Mutational analysis of a nanobody designed against a Bacillota cupin

The target was a cupin from Bacillota, possibly a single domain of it: MSLSNIDETKIVTLPDGLYKNVQGQVLISPANGSDENVLRLFHIAQGGFSANHEHDFPHYIYVLEGEGTIELNHEKFPIRAGSYAFVPNNAQHQLVNTATTGQTLKFLCMVPVEGHKGFPE

The starting nanobody, numbered sequentially like the target, was: QVQLQESGGGLVQAGGSLRLSCAASGSLSGVQGNGWYRQAPGKEREFVAAIINDGRTNYADSVKGRFTISRDNAKNTVYLQMNSLKPEDTAVYYCAVNGRGEPYKFYWGQGTQVTVSS

The predicted pose of the binder on its target:
């Protein structure tokens, strides 16, 4: 059993290139005893974006703060606080912070453990 | 398994140009993107440029406007055109790819030396 707060959770920076201005926090993982899924919190700063890619595991996404777009199979949809999305296996996707005010796009992202392999430390 | 072979490095005077090539061979299902990174002696490897499957590009601030990344899908080759070179661009340049199913893992080439003299 684990209970904590993001104020006490390590922040890691995702590598520039396929990502831009992205930081992540691992909230729940096998380190907490979660054997099947990993819950992460992502922060995309202004002008930033997640990788534009596809893979053989899904994402479960809930937007906490900010505004932007999510691209799903090459169609773009607006997202904001309260938006949620399921990205199935092999669906192309990218999240983009489109705010002009400096606001960070924050979202929860859950993946199966195999989708977390190689995540930066 | 994927293999990356960089070429086009060398010695050039400041203000000059070089074009780096990275040929990819082998099996990598669903390559998501290609990039160039560089490492100067005593420094950490740093991002230079990336191009993803849909053609979008991203550049480090230090090279924006001077370097251009491009891809020839028929030849499975990625290029880095480096113009207006400065001594600060001296480094070993590495090609990297990111594969489908491994969103945080990069496969690296052996590197090619670029030396810019004043």
């Amino acid at each position: 059993m684990s209970l904590s707060n993001i104020d006490e959770t390590k922040i890691v920076t995702l590598p520039d290139g396929l990502y831009k201005n992205v930081q992540g926090q691992v909230l729940i993982s096998p380190a907490n005893g979660s054997d099947e899924n990993v819950l992460r919190l992502f922060h995309i700063a202004q002008g930033g974006f997640s990788a534009n890619h596809e893979h053989d595991f899904p994402h479960y996404i809930y937007v906490l703060e900010g505004e932007g777009t999510i691209e799903l199979n090459h169609e773009k949809f607006p997202i904001r606080a309260g938006s949620y999305a399921f990205v199935p296996n092999n669906a192309q996707h990218q999240l983009v912070n489109t705010a002009t005010t400096g606001q960070t796009l924050k979202f929860l992202c859950m993946v199966p453990v195999e989708g977390h392999k190689g995540f930066p430390e | 398994q994927v293999q990356l072979q960089e070429s086009g490095g060398g010695l050039v005077q400041a203000g000059g140009s070089l074009r780096l090539s990275c040929a990819a061979s082998g099996s990598l299902s669903g390559v998501q993107g290609n990039g160039w990174y560089r490492q100067a002696p005593g420094k950490e490897r740093e991002f230079v440029a990336a191009i993803i499957n849909d053609g979008r590009t991203n550049y480090a601030d230090s090279v924006k406007g001077r370097f251009t990344i491009s891809r020839d899908n028929a030849k499975n080759t990625v290029y880095l055109q480096m113009n207006s070179l400065k001594p600060e661009d001296t480094a070993v340049y590495y090609c990297a790819v990111n594969g489908r199913g491994e969103p945080y893992k990069f496969y690296w080439g052996q590197g090619t030396q670029v030396t810019v003299s004043s």

All structures and outcomes reflect a predictive model's reading of the interface, not laboratory measurement.

Candidate 1. N58Y/G101F replaced CDR2 Asn58, which lay against target Phe49, and CDR3 Gly101, which grazed target Glu54 through Phe57. Relative to the starting design, predicted affinity was lowered. No reliable binding geometry emerged. One or both aromatic rings may have been too bulky, and the starting sequence remained the working design.

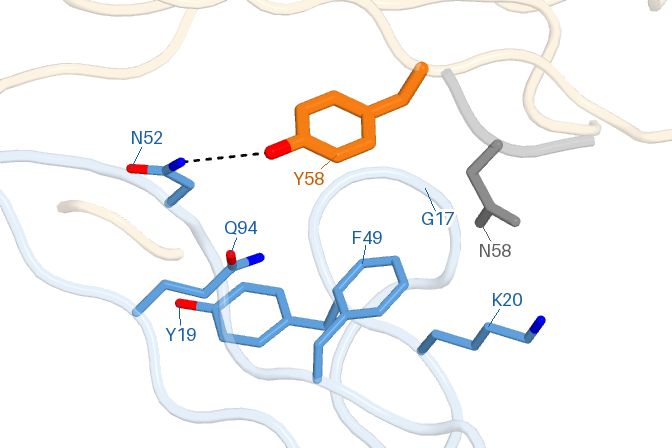
N58Y is shown with the old side chain in gray, the new one in orange, and target residues including Gly17 and Phe49 in blue. Here and below, any dashes link polar atoms that lie close in one sampled model; the description keeps to bonds found in a majority of the models.

Candidate 2. R100K/K105I altered CDR3, where Arg100 rested on target Glu54 and hydrogen-bonded to target Asn90, and Lys105 had no stable partner. The candidate was classified as affinity-enhancing in the prediction. Lys100 formed a salt bridge with target Glu54, and Ile105 packed against target Lys117 and Gly118, although binder Pro103 lost contact with target Phe57. The charge pair, the added nonpolar packing or both may have helped. Both mutations were carried forward.

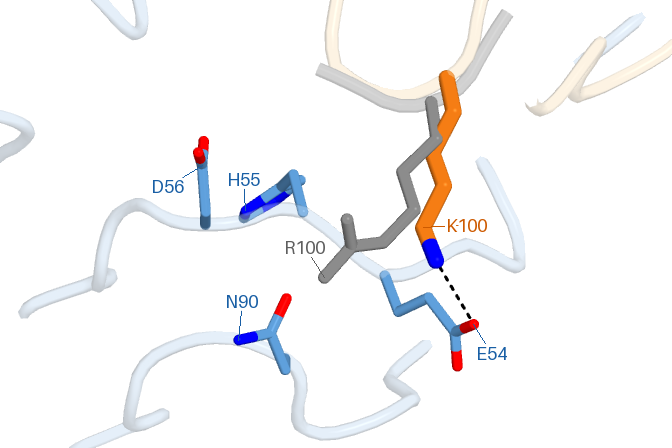
R100K is shown with target Glu54, His55, Asp56 and Asn90.

Candidate 3. K100Y/Y104L replaced Lys100, the partner of target Glu54, and Tyr104, which contacted target Leu14, Tyr19, Gly118, Phe119 and Pro120 and hydrogen-bonded to target Arg40. The computed effect on binding, judged against the working design, was a large reduction. The binder could not be placed with confidence. Losing the lysine's charge or the original tyrosine's ring and hydroxyl could each have contributed.

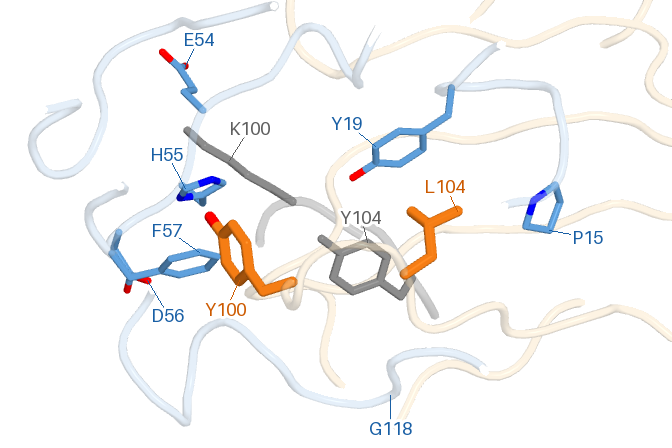
K100Y/Y104L is shown with target residues including Tyr19, Glu54 and Gly118.

Candidate 4. I52V/R56L changed CDR2, where Ile52 touched target Asn52, and Arg56 made a salt bridge to target Glu71 and a hydrogen bond to target Gln94. Predicted affinity after these mutations was reduced. Val52 kept its contact, whereas Leu56 only brushed target Asn52 and Gln94. Loss of the arginine's polar bonds seemed the likelier cause, although this candidate did not separate the mutations.

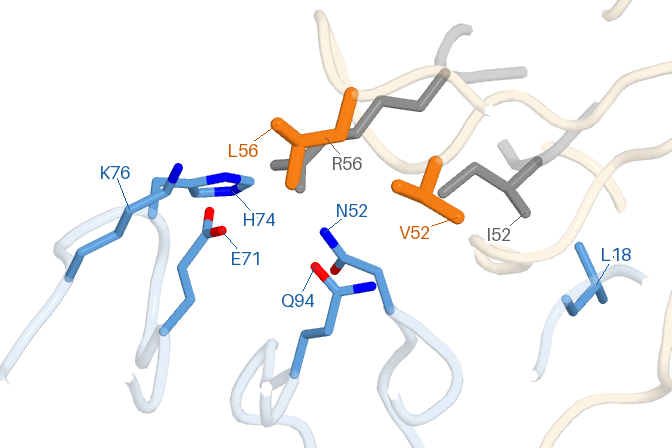
I52V/R56L is shown with target residues including Asn52, Glu71 and Gln94.

Candidate 5. N98F replaced CDR3 Asn98, which sat against target Leu18. Should the working design carry this mutation, its affinity was expected to fall sharply. No dependable model of the complex resulted, so contacts could not explain the loss. Phenylalanine is chemically suited to a leucine partner, but its ring may have fitted poorly among the surrounding binder residues.

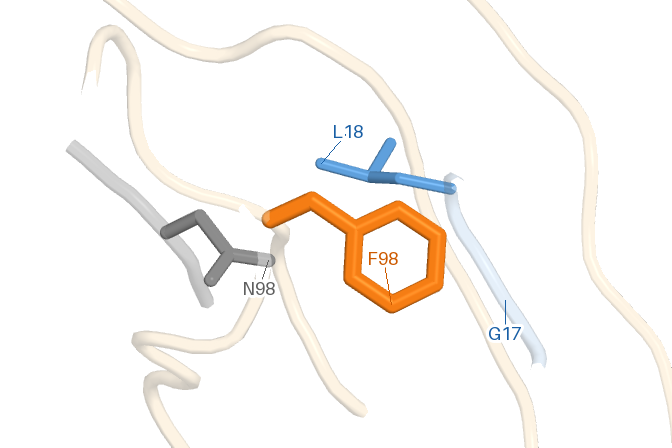
N98F is shown with target Gly17 and Leu18.

Candidate 6. I52A/R56I/K100Y replaced the side chains that engaged target Asn52 (Ile52), target Glu71 and Gln94 (Arg56), and target Glu54 (Lys100). Relative to the working design, modelled affinity was greatly lowered. The binding orientation was uncertain. Removing the positive partners of both target glutamates was a plausible cause, though the shorter side chain at binder position 52 could also have mattered.

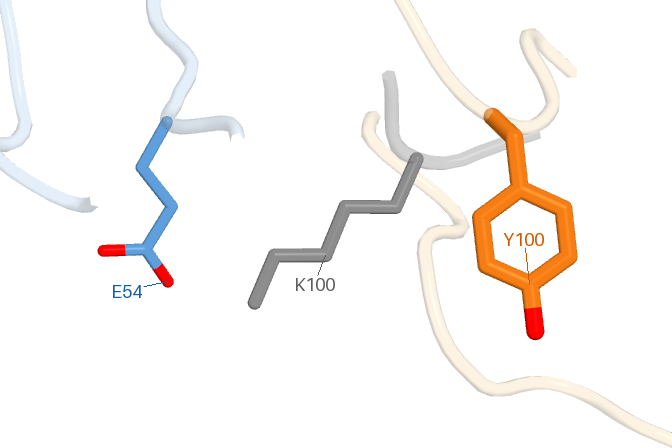
K100Y is shown with target Glu54.

Candidate 7. D54S/G101S replaced CDR2 Asp54, which hydrogen-bonded to target Asn52, and Gly101, which lightly touched target Glu54, His55 and Phe57. The prediction classified this pair as strongly affinity-reducing. It yielded no trustworthy arrangement of the chains. Serine may have failed to replace the aspartate's hydrogen bond, or restricted the CDR3 backbone without supplying a compensating contact.

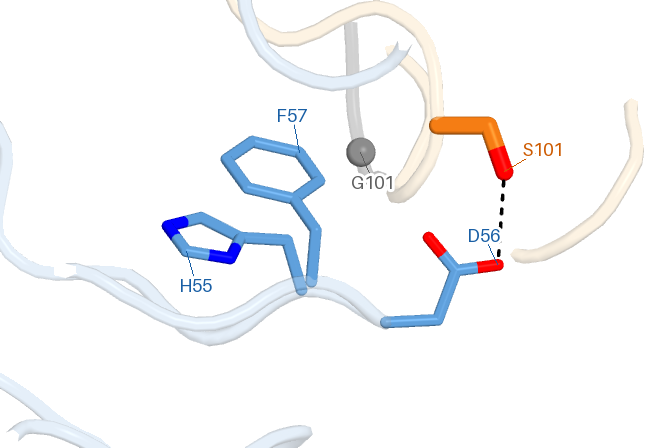
G101S is shown with target His55, Asp56 and Phe57.

Candidate 8. L28I/G101N changed CDR1 Leu28, which had no persistent target contact, and Gly101, which skimmed target Glu54, His55 and Phe57. The predicted effect on binding was an improvement. Ile28 also lacked a partner, but Asn101 packed against target Asp56 and hydrogen-bonded to its backbone and side chain, while binder Lys100 gained contact with target His55. The new amide, both a donor and an acceptor, offered a likely explanation, although it was not tested alone. Both mutations entered the working design.

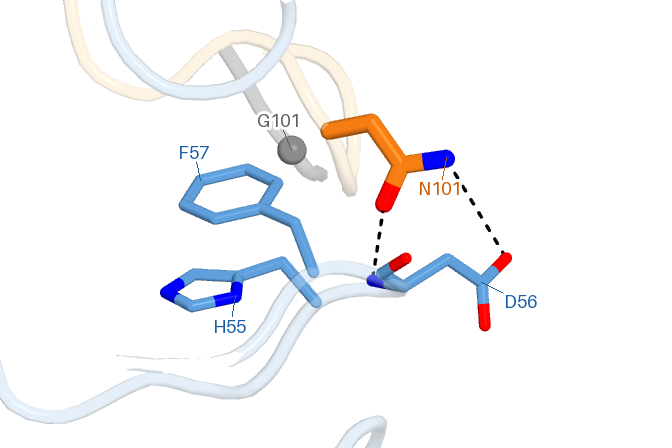
G101N is shown with target His55, Asp56 and Phe57.

Candidate 9. D54H/K100Y replaced Asp54, bonded to target Asn52 but near the like-charged target Glu71, and Lys100, which now lay along target Glu54 and His55 and hydrogen-bonded to target Asn90. Computed affinity after the change was much reduced. As in the earlier candidates containing Tyr100, no reliable complex emerged. This suggested that a neutral ring suited the acidic target loop poorly, though other mutations accompanied it each time.

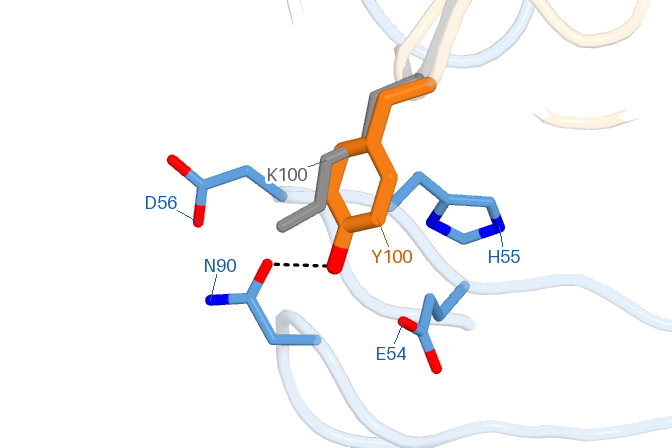
K100Y is shown with target Glu54, His55, Asp56 and Asn90.

Candidate 10. K100Q/I105S exchanged Lys100, in contact with target Glu54, His55 and Asn90, and Ile105, set against target Lys117 and Gly118. With these mutations, affinity was expected to fall steeply. Gln100 held no stable contact, and Ser105 scarcely reached target Gly118. Binder Asn101 also lost a hydrogen bond to target Asp56, and binder Tyr104 lost contact with target His116. Removing charge and nonpolar bulk together appeared to loosen CDR3 more widely.

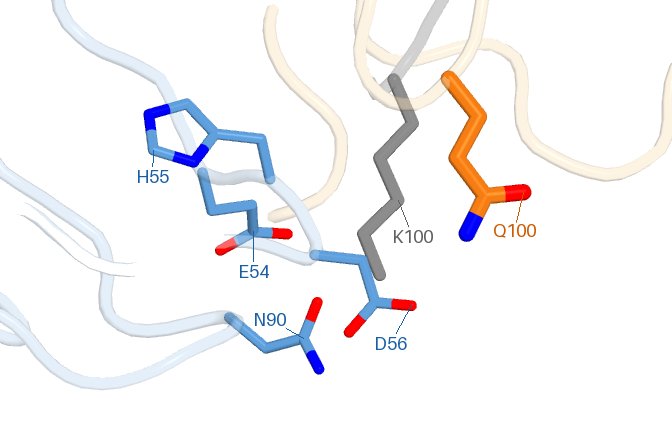
K100Q is shown with target Glu54, His55, Asp56 and Asn90.

Candidate 11. N101Y/I105E replaced Asn101, hydrogen-bonded to target Asp56, and Ile105, which leaned on target Lys117 and Gly118. Relative to the working design, predicted affinity was markedly lowered. The binder's position was unresolved. Tyrosine probably could not reproduce the compact amide's bonds, and glutamate may have been a poor substitute for nonpolar packing.

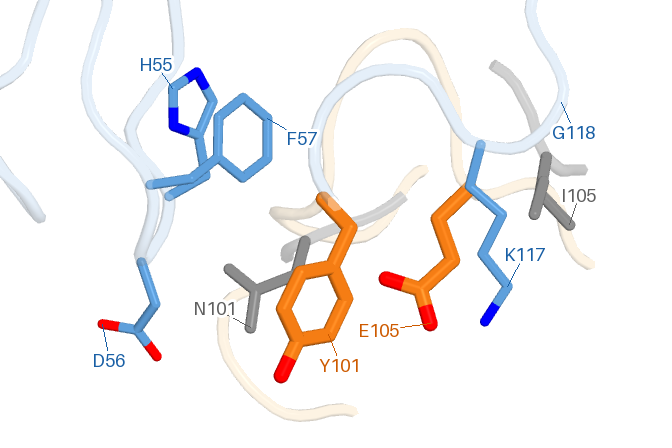
N101Y/I105E is shown laid onto the earlier design's pose, with target residues including Asp56, Lys117 and Gly118.

Candidate 12. I52V shortened Ile52, the binder residue resting on target Asn52, by one carbon. The mutation was classified as affinity-enhancing by the model. Val52 touched the same target residue, so the contacts did not account for the gain. The result did point toward R56L as the liability in candidate 4, although the backgrounds differed. Val52 was carried forward.

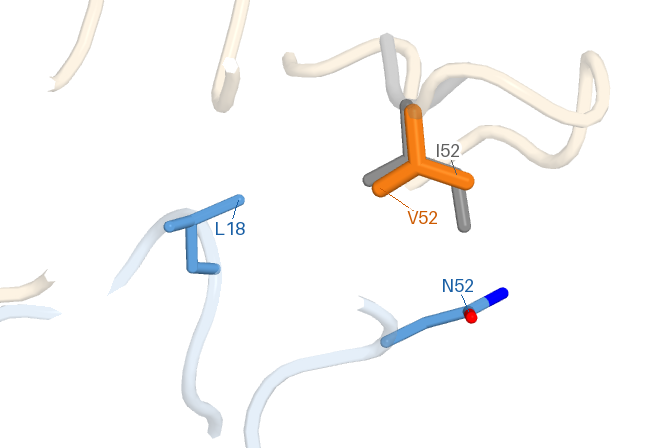
I52V is shown with target Leu18 and Asn52.

Candidate 13. I105E alone replaced the isoleucine lying against target Lys117 and Gly118. Its modelled effect on binding, judged against the working design, was a reduction. Glu105 found no lasting partner, even with the target lysine nearby, and binder Tyr104 lost contact with target His116 and Gly118. Isoleucine therefore seemed both to supply its own packing and to help seat its neighbour.

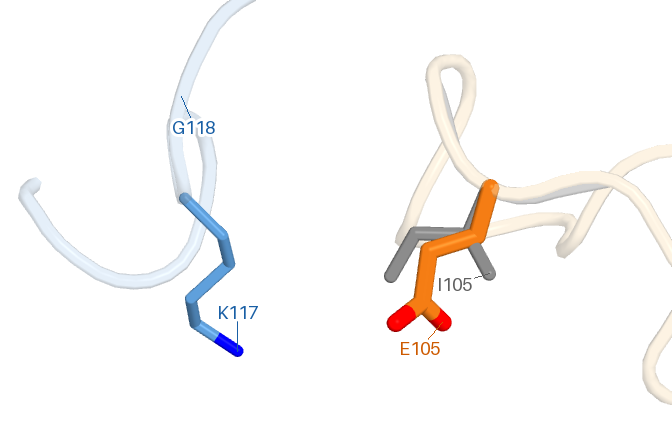
I105E is shown with target Lys117 and Gly118.

Candidate 14. D54Y/R56V/Y104I replaced Asp54, bonded to target Asn52; Arg56, paired with target Glu71; and Tyr104, which engaged target Tyr19, Arg40, His116 and Gly118 through Pro120. Predicted affinity afterwards was greatly reduced. Tyr54 hydrogen-bonded to target Glu54 and touched target His74 and Gln92, but Val56 made no salt bridge, Val52 lost target Asn52, and Ile104 retained only target Gly118 through Pro120. The new contacts apparently could not offset these losses.

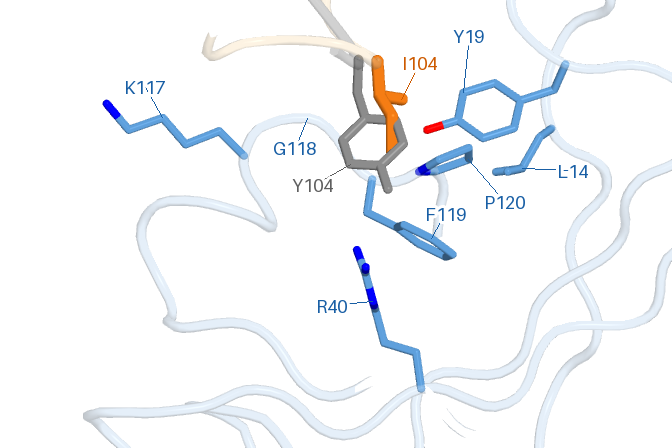
Y104I is shown with target residues including Tyr19, Arg40, Phe119 and Pro120.

Candidate 15. V52I/N98S/N101V changed Val52, against target Asn52; Asn98, by now only grazing target Leu18; and Asn101, which touched target His55 and bonded to target Asp56. Should the binder carry all three, its affinity was predicted to fall substantially. No credible binding mode was obtained. Valine's side chain cannot hydrogen-bond, and restoring Ile52 undid an earlier gain, but each mutation's share remained unknown.

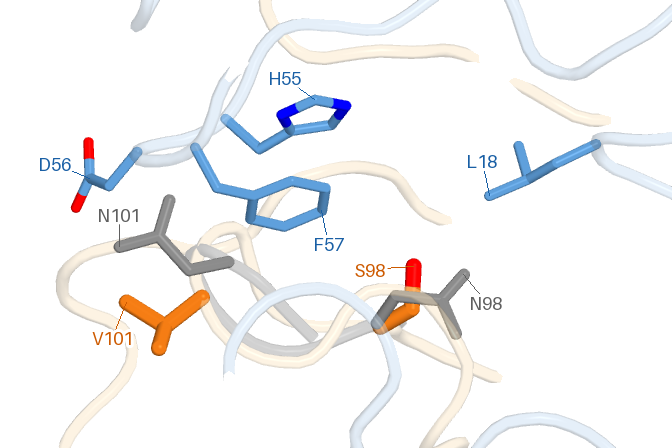
N98S/N101V is shown with target Leu18, His55, Asp56 and Phe57.

Candidate 16. N101L exchanged the asparagine contacting target His55 and Asp56 for a nonpolar residue of similar size. Relative to the working design, computed affinity was sharply lowered. Leu101 still touched target Asp56 but made no hydrogen bonds to it. Elsewhere, binder Phe106 gained target Leu18 and binder Tyr104 lost target His116. This single mutation implied that polar bonding, more than filling space, made Asn101 valuable.

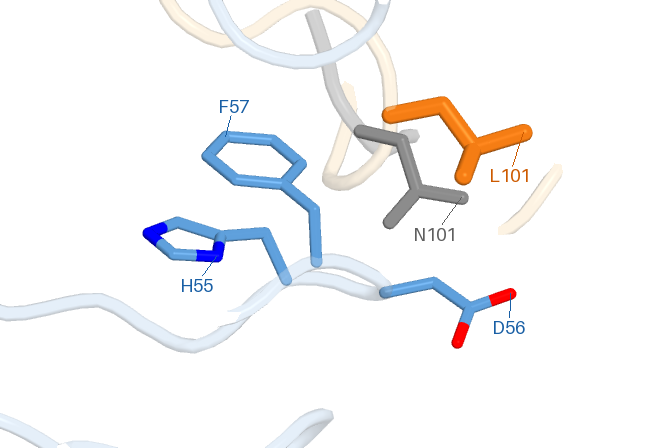
N101L is shown with target His55, Asp56 and Phe57.

Candidate 17. V31I/G33A/N98F altered CDR1 Val31, which had no regular target contact, together with CDR1 Gly33 and CDR3 Asn98, both at the margin of target Leu18. The prediction classified the candidate as affinity-enhancing. Ala33 and Phe98 both packed against target Leu18, while Ile31 had no stable partner, suggesting better nonpolar coverage of that leucine. Since N98F alone had fared badly, its effect apparently depended on context, whether the accompanying CDR1 mutations or those adopted since candidate 5. All three were kept.

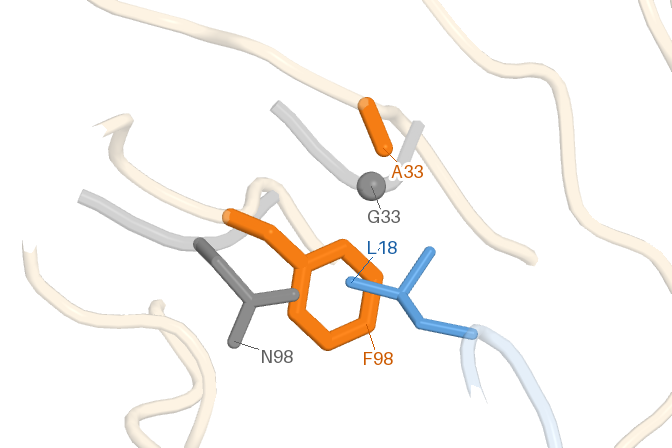
G33A/N98F is shown with target Leu18.

The best design overall was candidate 17, which carried L28I/V31I/G33A/I52V/N98F/R100K/G101N/K105I. It had a confidently modelled interface and was predicted to bind far better than the starting nanobody.

Its sequence was: QVQLQESGGGLVQAGGSLRLSCAASGSISGIQANGWYRQAPGKEREFVAAIVNDGRTNYADSVKGRFTISRDNAKNTVYLQMNSLKPEDTAVYYCAVFGKNEPYIFYWGQGTQVTVSS

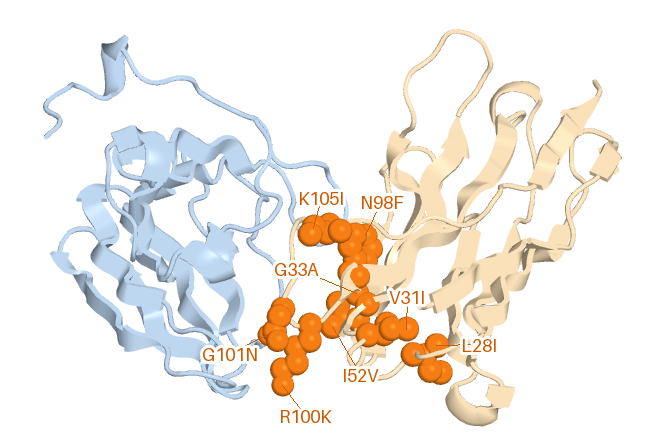
The final complex is shown with the target in pale blue, the binder in pale orange, and side chains that differ from the start as orange spheres.

The predictions favored a CDR3 that met the target's acidic Glu54 to Asp56 loop with a positive charge and a small amide. In the final model, Lys100 formed a salt bridge with target Asp56 and a hydrogen bond with target Asn90, and Asn101 bonded to the same aspartate. Further along CDR3, they favored Tyr104, able both to pack among target Tyr19, His116 and Gly118 through Pro120 and to hydrogen-bond to target Arg40, with nonpolar Ile105 beside it. Target Leu18 was best served by nonpolar Ala33 and Phe98, supported only as a combination with Ile31 in the final background.

In CDR2, the favored residues were a compact Val52, Asp54 to hydrogen-bond with target Asn52, and a positive Arg56 opposite target Glu71. Binder Asn58 contacted target Gly17 and Phe49. Binder Tyr37, Phe47 and Phe106 covered target Pro15 through Gly17, binder Glu102 paired with target Lys117, and binder Pro103 lay against target His53 and Phe57, but these five were never varied.

The predictions argued most directly against leucine at binder position 101, glutamate at 105, and Phe98 without a supporting background. On evidence from combined mutations only, they also disfavored neutral residues at binder position 100, aliphatic replacements for Arg56 or Tyr104, and substitution of Asp54.